A nanobody against divinyl protochlorophyllide a 8-vinyl-reductase

An isoleucine on one helix of the target lay at the heart of this site, with four nanobody side chains packed against it. The target was divinyl protochlorophyllide a 8-vinyl-reductase from Pseudomonadota. All structures and binding outcomes here were computed rather than measured, and may be mistaken.

Target sequence: MSITSTDAGAVIGPNAITRMAEALGTLTGDARRRDIFASADLASYLASPPTRMIPETDVARLHRAVIEAMGETEAAIVSREAGRLTGDYLLANRIPAMAQRVLKLLPRALAARILVAAIARHAWTFAGAGDFTYDFSPRLSLRLKGSPICRELRTQEPACAYFAATFERVFGAILGPTLRVTETECEAAGASACVFDVRW

Starting nanobody: QVQLVESGGGLVQPGGSLRLSCAASGSISSFNLMGWYRQAPGEQRESVASMFRSGKTFYADSVKGRFTISRDNAKNTVALQMNSLKPEDTAVYYCHALRYSRGGFEEYWGQGTQVTVSS

Structure prediction before any mutation:
């Protein structure tokens, strides 16, 4: 079942800001990060990092500001690092260690179905007003329509590396290190949804 | 598949210099990010220096002013000039490269080269 919202005031988890801030600091330094956050009118998030759900529109503004400052390709690299950091956080703090151990003992196809179903139940934390769905035929694909990051961007390349890297880190840790996630379609690049192909 | 091969590691006295080189089996102009990581025994691997395709560089605070990353597109190499070396710089140094295209990333690591700073 899809969960859909049209409320412009939708919120998502704070990792979408705090991990972007961390990635910018690591990859571009404090001065560049400060300037980018200021250009998005988000300087307060650097002074006082969010610990509660945040407006999805703040996340959209941040990603636009990063692209404007450094171009699509470098922005994708920053977003990938932010997504990896988000995945690390989720594995350490949100997914019980025992559940991870149990999933690793299961056949990978079964573990994948259980994991994706769990992610879909919590999709409101990352999809905001958007709609998250998935399909296993012929291969696992994840679909996000109305992406908080990408739906208001116009880009040449797919722009949701943050989500792709988050999925890759989480699924990879549980299903195996060869797992890869690629964003094959993106709303920012003109598609009807962001689509993530999962291969292992 | 692109292969990355590091060279230039070795033993050096504190205050000395080393130049690490990373040779790629293909054109480095296609990589969107290249850099150096290091890992000391019992520690997590950490970023040391990186360079975007645009030429923009970043350095870890612990090496700023002492280390310089550079690239030579004609030779398909990226180098790390390490000056004023300290015992704390002792680690295995890894070359790293990242390419982005069409929603996907290709990440490559070298096998590493040992740098030891000891009197």
């Amino acid at each position: 079942m899809s969960i859909t919202s049209t409320d412009a005031g939708a919120v998502i988890g704070p990792n979408a800001i705090t991990r972007m801030a961390e990635a910018l600091g690591t990859l571009t330094g404090d001065a560049r990060r400060r300037d980018i956050f200021a250009s998005a009118d988000l300087a307060s998030y650097l002074a006082s990092p969010p610990t509660r759900m945040i407006p999805e529109t703040d996340v959209a503004r941040l990603h636009r500001a990063v692209i404007e400052a450094m171009g699509e390709t470098e922005a994708a690299i920053v977003s990938r690092e932010a997504g990896r950091l988000t995945g690390d956080y989720l594995l350490a703090n949100r997914i019980p260690a025992m559940a991870q151990r149990v999933l690793k003992l299961l056949p990978r196809a079964l573990a994948a179905r259980i994991l994706v179903a769990a992610i879909a139940r919590h999709a409101w934390t990352f999809a905001g007003a958007g709609d998250f769905t998935y399909d296993f035929s012929p291969r696992l694909s994840l679909r996000l329509k109305g992406s908080p990051i990408c739906r208001e961007l116009r880009t040449q390349e797919p722009a949701c590396a943050y989500f792709a890297a988050t999925f890759e880190r989480v699924f990879g840790a549980i299903l195996g290190p060869t797992l890869r996630v690629t964003e094959t379609e993106c709303e920012a690049a003109g598609a009807s949804a962001c689509v993530f192909d999962v291969r292992w | 598949q692109v292969q990355l091969v590091e060279s230039g590691g070795g033993l050096v006295q504190p205050g000395g210099s080393l130049r690490l080189s990373c040779a790629a089996s293909g054109s480095i102009s296609s990589f969107n990010l290249m850099g150096w990581y290091r890992q000391a025994p019992g520690e997590q691997r950490e970023s040391v220096a990186s360079m975007f395709r645009s030429g923009k560089t970043f350095y870890a605070d612990s090496v700023k002013g002492r280390f310089t990353i550079s690239r030579d597109n004609a030779k398909n190499t990226v180098a790390l000039q390490m000056n004023s070396l300290k015992p704390e710089d002792t680690a295995v140094y890894y070359c790293h490269a990242l390419r982005y295209s069409r929603g996907g990333f290709e990440e490559y690591w070298g096998q590493g080269t040992q740098v030891t700073v000891s009197s």

Numbering is sequential along each chain. The binder's Leu33, Phe52, Leu98 and Phe105 surrounded that isoleucine, Ile77. Each variant was made from the best design so far, called the reference.

Variant 1. Against the reference, Y100L with G103A likely lost heavily on binding. In CDR3, Tyr100 had packed on the target's Thr73, Ala76 and Glu157 and hydrogen-bonded to the Pro158 backbone, while Gly103 made a backbone hydrogen bond with the target's Glu183. No reliable pose emerged, and either replacement could have been responsible.

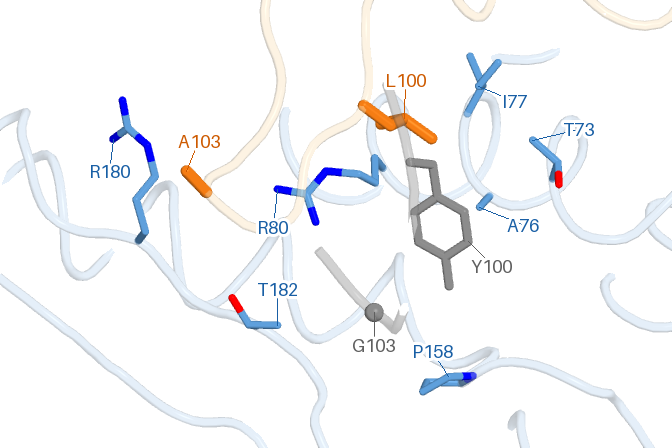
Y100L and G103A near target Thr73, Ala76 and Pro158, with old side chains gray, new ones orange and target residues blue. Only one of the repeated predictions is pictured each time, with dashes for its possible hydrogen bonds; some don't hold up in repeat predictions, and the text doesn't count them.

Variant 2. With R102V, predicted recognition of the target was far poorer. Arg102 in CDR3 had bonded through its backbone to the target's Glu157, and the variant could not be placed with confidence. Valine may have constrained the loop, and it removed a positive charge near that glutamate.

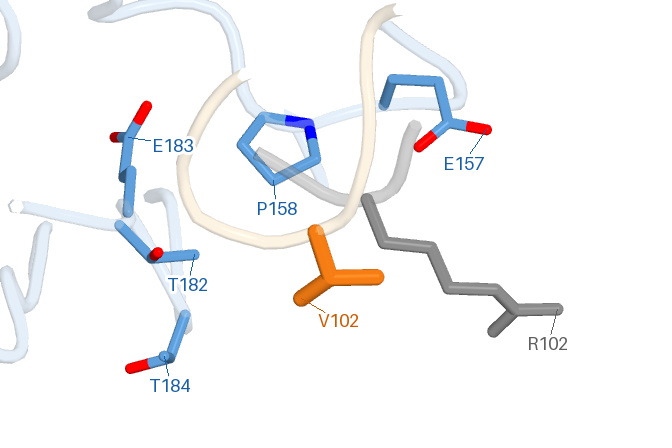
R102V laid onto the earlier pose, near target Glu157, Pro158 and Glu183.

Variant 3. K56I seemed to enhance modelled affinity. Lys56 in CDR2 had sat near the like charge of the target's Arg32, whereas isoleucine packed on Thr28, Arg32 and Met70. The binder's Phe52 also reached Met70, and its Ser54 gained a backbone hydrogen bond to Glu74. Trading repulsion for nonpolar packing probably explained the gain, and this variant became the reference.

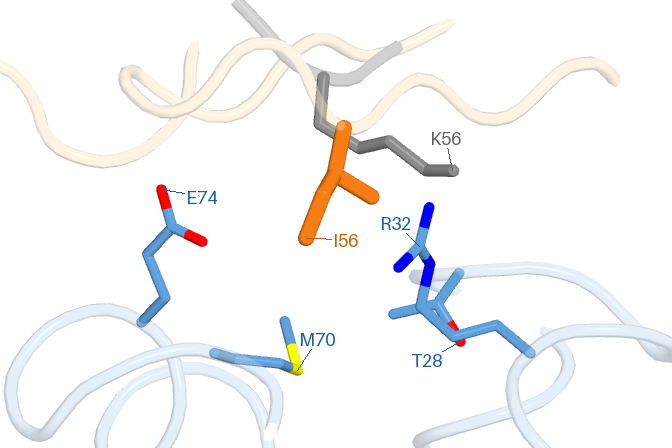
K56I beside target Thr28, Arg32 and Met70.

Variant 4. The predicted affinity of the S50R and I56M variant came out far behind the reference. Arg50 in CDR2 packed on the target's Leu27, which serine had only grazed. However, flexible Met56 scarcely met the three residues that isoleucine had packed on, and the binder's Leu98 lost contact with the target's Arg80.

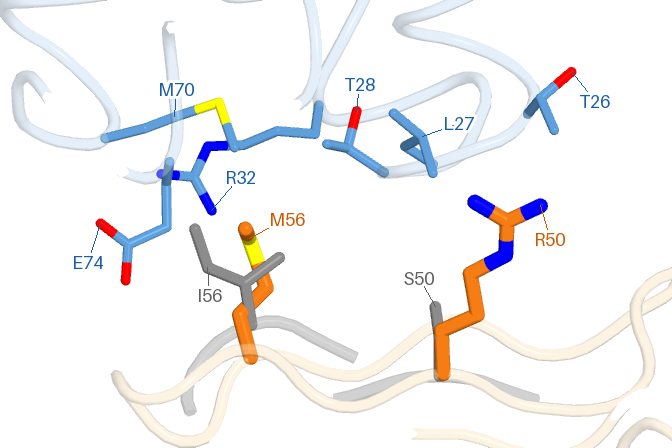
S50R and I56M near target Leu27, Thr28, Arg32 and Met70.

Variant 5. S50F likely lost to the reference on binding. Phenylalanine also reached the target's Leu27, and again the binder's Leu98 came away from Arg80. Both large side chains tried at position 50 shared this pattern, suggesting that bulk there disturbed packing elsewhere.

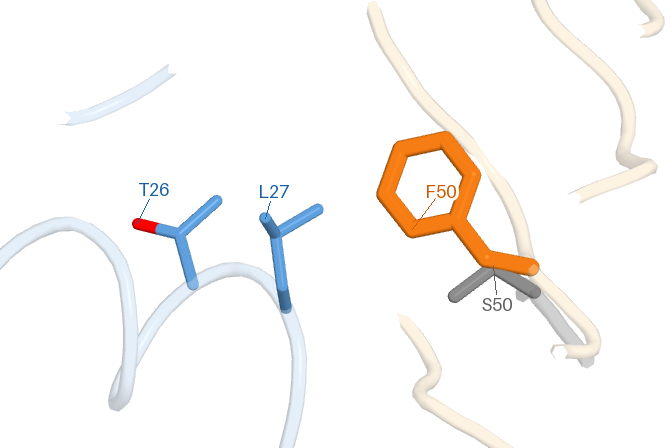
S50F beside target Thr26 and Leu27.

Variant 6. In the F58D variant, modelled recognition was much weaker. Phe58 in CDR2 had covered the target from Thr26 to Gly29. Aspartate instead formed a salt bridge with the target's Arg32, in a different pose. The charge pair apparently could not make up for the ring's broad surface.

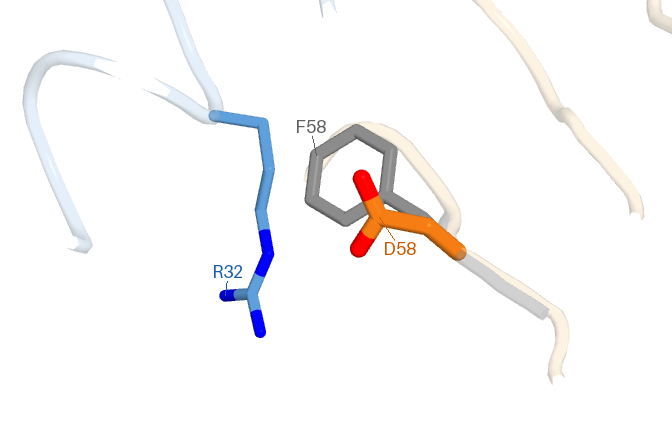
F58D and target Arg32, with the old binder laid onto the new pose.

Variant 7. F58E with Y100I was predicted to diminish affinity sharply. The pair removed two binder rings, one lying along the target's Thr26 to Gly29 and the other against Thr73, Ala76 and Glu157. No dependable pose remained, and the two effects could not be separated.

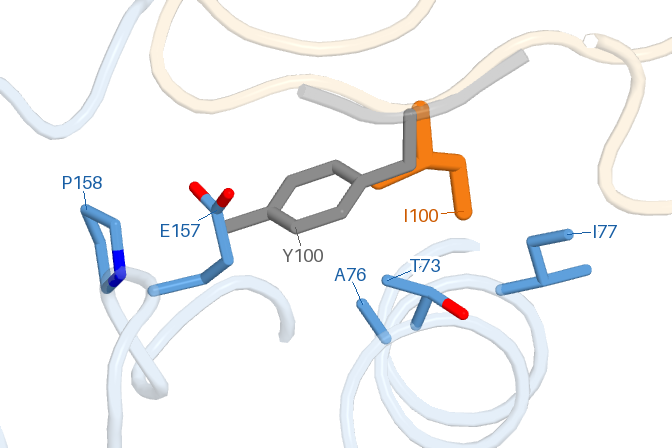
Y100I laid onto the earlier pose, near target Thr73, Ala76 and Pro158.

Variant 8. The computed affinity of the R53Y variant came out ahead. Arg53 in CDR2 had only brushed the target's Thr73 and Glu74, while Tyr53 made a backbone hydrogen bond to Glu74. The binder's Asn32 lost a hydrogen bond to Thr73, and its Phe58 lost contact with Gly29. The ring made no evident packing contact, so it may have helped by shaping the loop. This became the reference.

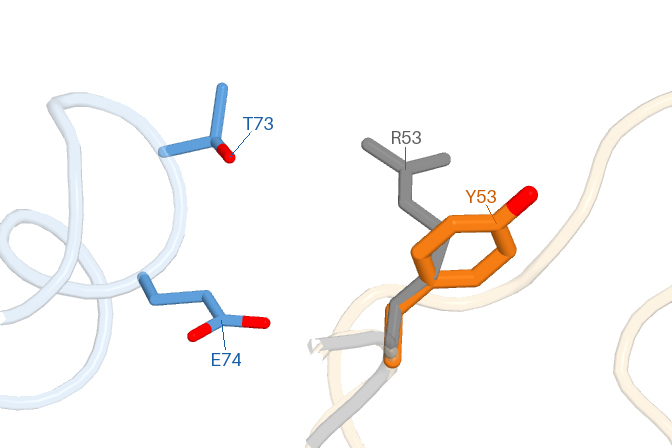
R53Y near target Thr73 and Glu74.

Variant 9. Against the new reference, Y53S likely lost by a wide margin. The backbone hydrogen bond to the target's Glu74 disappeared, leaving only faint contact. Neither serine nor arginine had supported that bond, consistent with tyrosine holding the backbone in a suitable position.

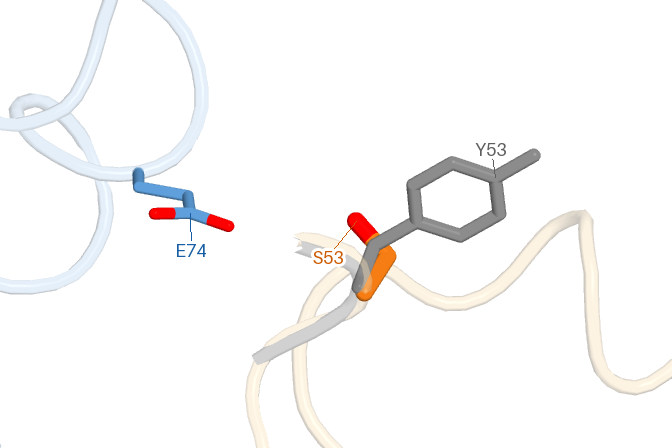
Y53S near target Glu74.

Variant 10. With I56L and G103A, predicted recognition was far poorer. Leu56 packed on the target's Met70 and Glu74 but left Thr28 and Arg32. Ala103 lacked glycine's backbone bond to the target's Glu183 and only skimmed Arg84. The pose shifted, and the binder's Ser54, Leu98 and Tyr100 each lost a contact.

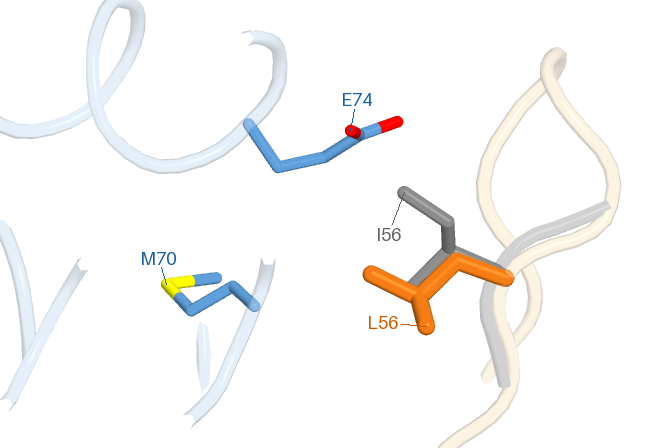
I56L near target Met70 and Glu74, with the old binder laid onto the new pose.

Variant 11. I56L alone seemed to cut modelled affinity steeply. Of isoleucine's three target partners, leucine kept only Met70. The pose shifted, the binder's Leu33 moved from Ile77 to Leu27, and its Ser54 lost the backbone bond to Glu74. Since the two side chains are isomers, shape evidently mattered as well as hydrophobicity.

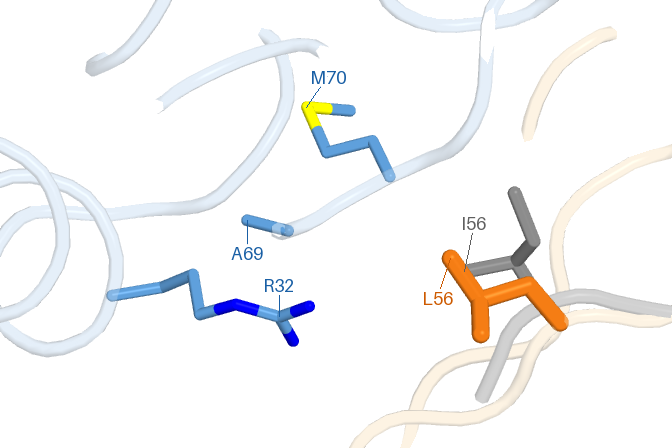
I56L near target Arg32 and Met70, with the old binder laid onto the new pose.

Variant 12. The expected affinity of the F52L variant fell behind the reference. Phe52 in CDR2 had spanned the target's Leu27, Met70, Glu74 and Ile77, while leucine reached only the last two. The binder's Ile56 also lost Met70. The smaller side chain probably underfilled this largely nonpolar space between helices.

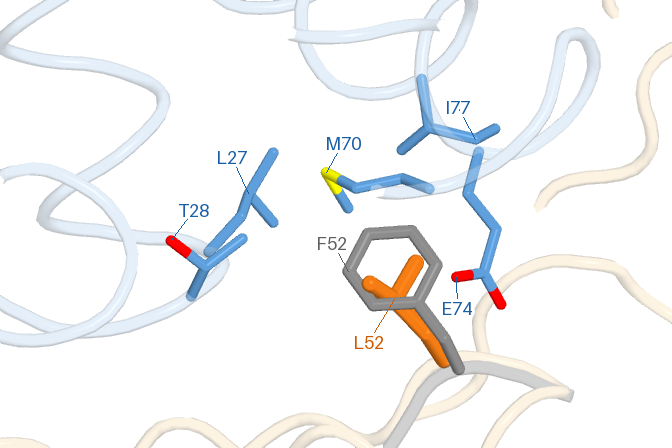
F52L among target Leu27, Met70, Glu74 and Ile77.

Variant 13. S54G likely lost badly on binding against the reference. Ser54 in CDR2 had held the target's Glu74 through both its backbone and its hydroxyl. With glycine, no trustworthy pose was found, perhaps because the hydroxyl was gone and the loop was looser.

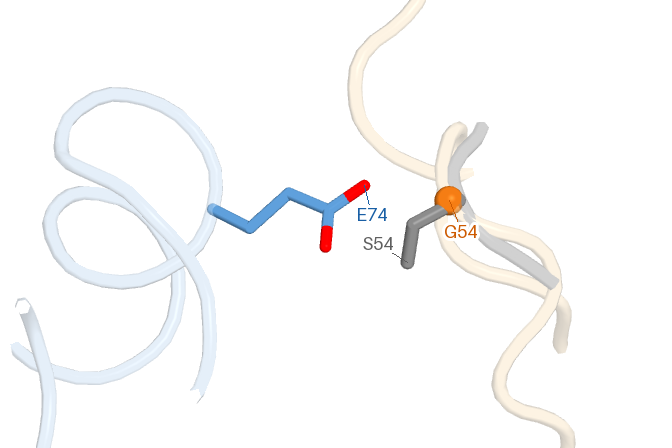
S54G laid onto the earlier pose, beside target Glu74.

Variant 14. In the L98I and Y100W variant, computed recognition was much poorer. The nanobody took a different pose, with Trp100 on the target's Ile77 and Arg80, where Leu98 had been, and Ile98 over on Thr26 and Leu27. The hydrogen bond to the target's Pro158 was lost. Either the altered branching or the larger ring could have upset the CDR3 fit.

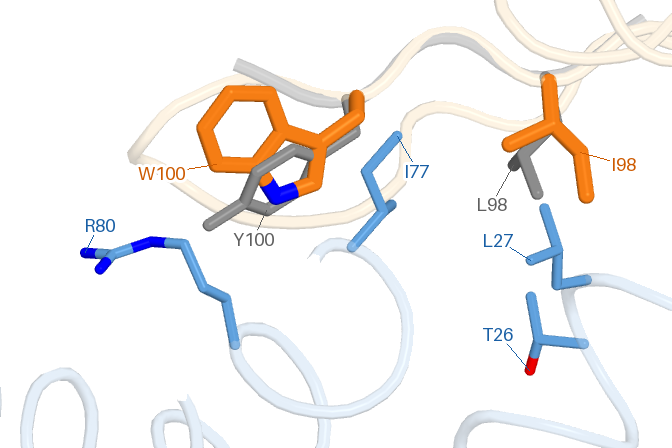
L98I and Y100W near target Thr26, Leu27, Ile77 and Arg80, with the old binder laid onto the new pose.

Variant 15. N32D with F105W was predicted to weaken affinity greatly. Asn32 in CDR1 had packed on the target's Ile77, and Phe105 in CDR3 on Ala76, Ile77, Arg80 and Ala161. The resulting pose was too uncertain to read. A charge beside Ile77 or an oversized ring were both plausible causes.

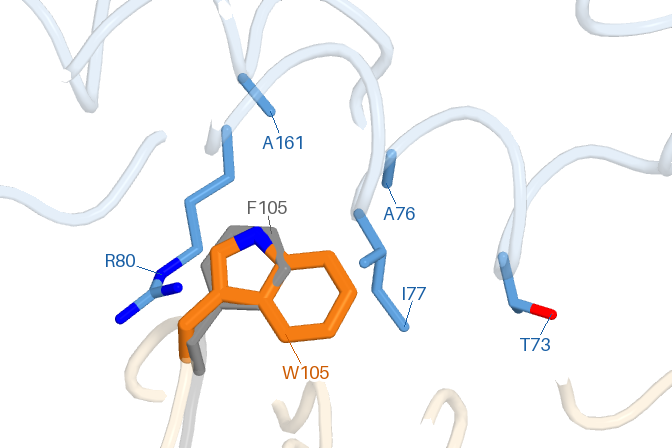
F105W laid onto the earlier pose, near target Ala76, Ile77, Arg80 and Ala161.

Variant 16. The modelled affinity of the I56A and Y100K variant came out behind. Ala56 made no lasting target contact. Lys100 kept the packing on the target's Thr73 and Ala76 and formed a salt bridge with Glu157, but lacked the bond to Pro158. The binder's Arg102 lost its backbone bond to Glu157. Any benefit from lysine may have been masked by the missing isoleucine.

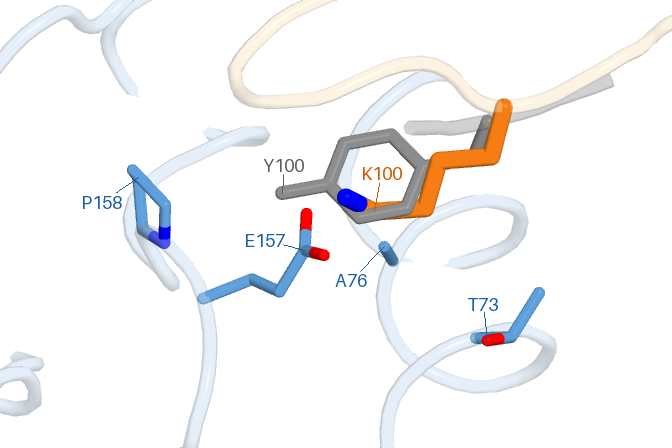
Y100K near target Thr73, Ala76, Glu157 and Pro158.

Variant 17. Against the reference, F58Y with Y100R likely won on binding. Tyr58 retained the ring's packing on the target's Gly25, Thr26 and Leu27. Arg100 kept both the packing on Thr73 and Ala76 and the hydrogen bond to the Pro158 backbone. The binder's Arg102 exchanged its backbone bond to Glu157 for a salt bridge and packed on Pro158. That charge pair may have helped, but neither replacement was tested alone. Both were kept.

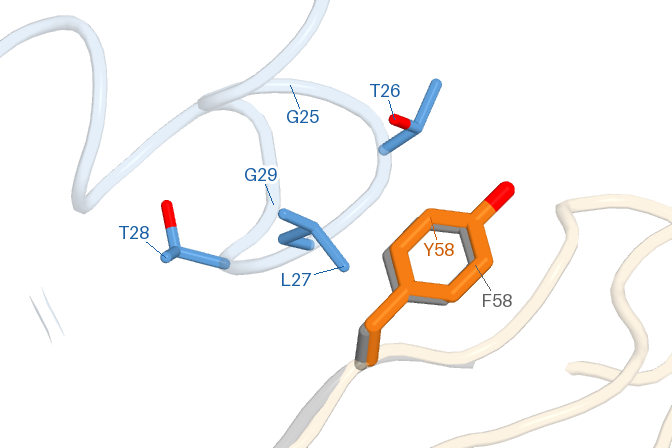
F58Y along target Gly25 to Gly29.

The best design overall carried K56I, R53Y, F58Y and Y100R. It had a confidently modelled interface and was predicted to bind far better than the start.

Final nanobody: QVQLVESGGGLVQPGGSLRLSCAASGSISSFNLMGWYRQAPGEQRESVASMFYSGITYYADSVKGRFTISRDNAKNTVALQMNSLKPEDTAVYYCHALRRSRGGFEEYWGQGTQVTVSS

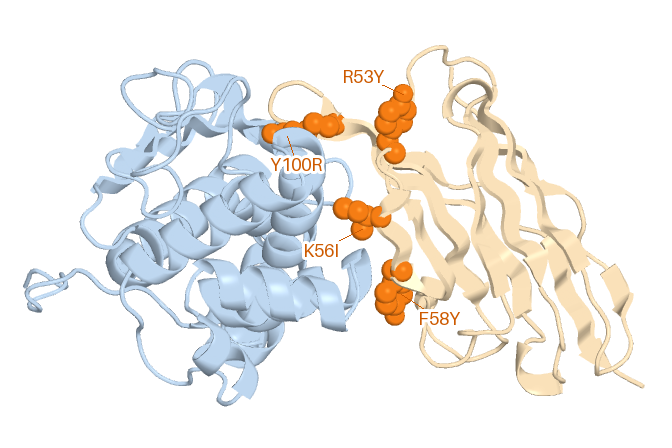
The final complex, with the target pale blue, the binder pale orange and side chains that differ from the start as orange spheres.

For this target, the predictions favored close packing against the helices, with hydrogen bonds and salt bridges around it. In CDR2, that meant phenylalanine at 52 between the target's Leu27 and Ile77, isoleucine at 56 against Thr28, Arg32 and Met70, and an aromatic ring at 58 over Thr26 and Leu27. They also favored a small residue at 50, tyrosine at 53, and serine at 54 to bond with the target's Glu74.

In CDR3, the favored designs kept Leu98 and Phe105 on the target's Ile77 and Arg80, with the binder's Glu107 pairing with Arg80. They had tyrosine or arginine at 100 to reach the Pro158 backbone, arginine at 102 beside Glu157, and glycine at 103 against Glu183, although positions 98, 100, 103 and 105 were only changed alongside others and 107 never was. The predictions argued against bulk at binder position 50, lysine or leucine at 56, acids at 58, valine at 102, and smaller side chains at 52, 53 and 54.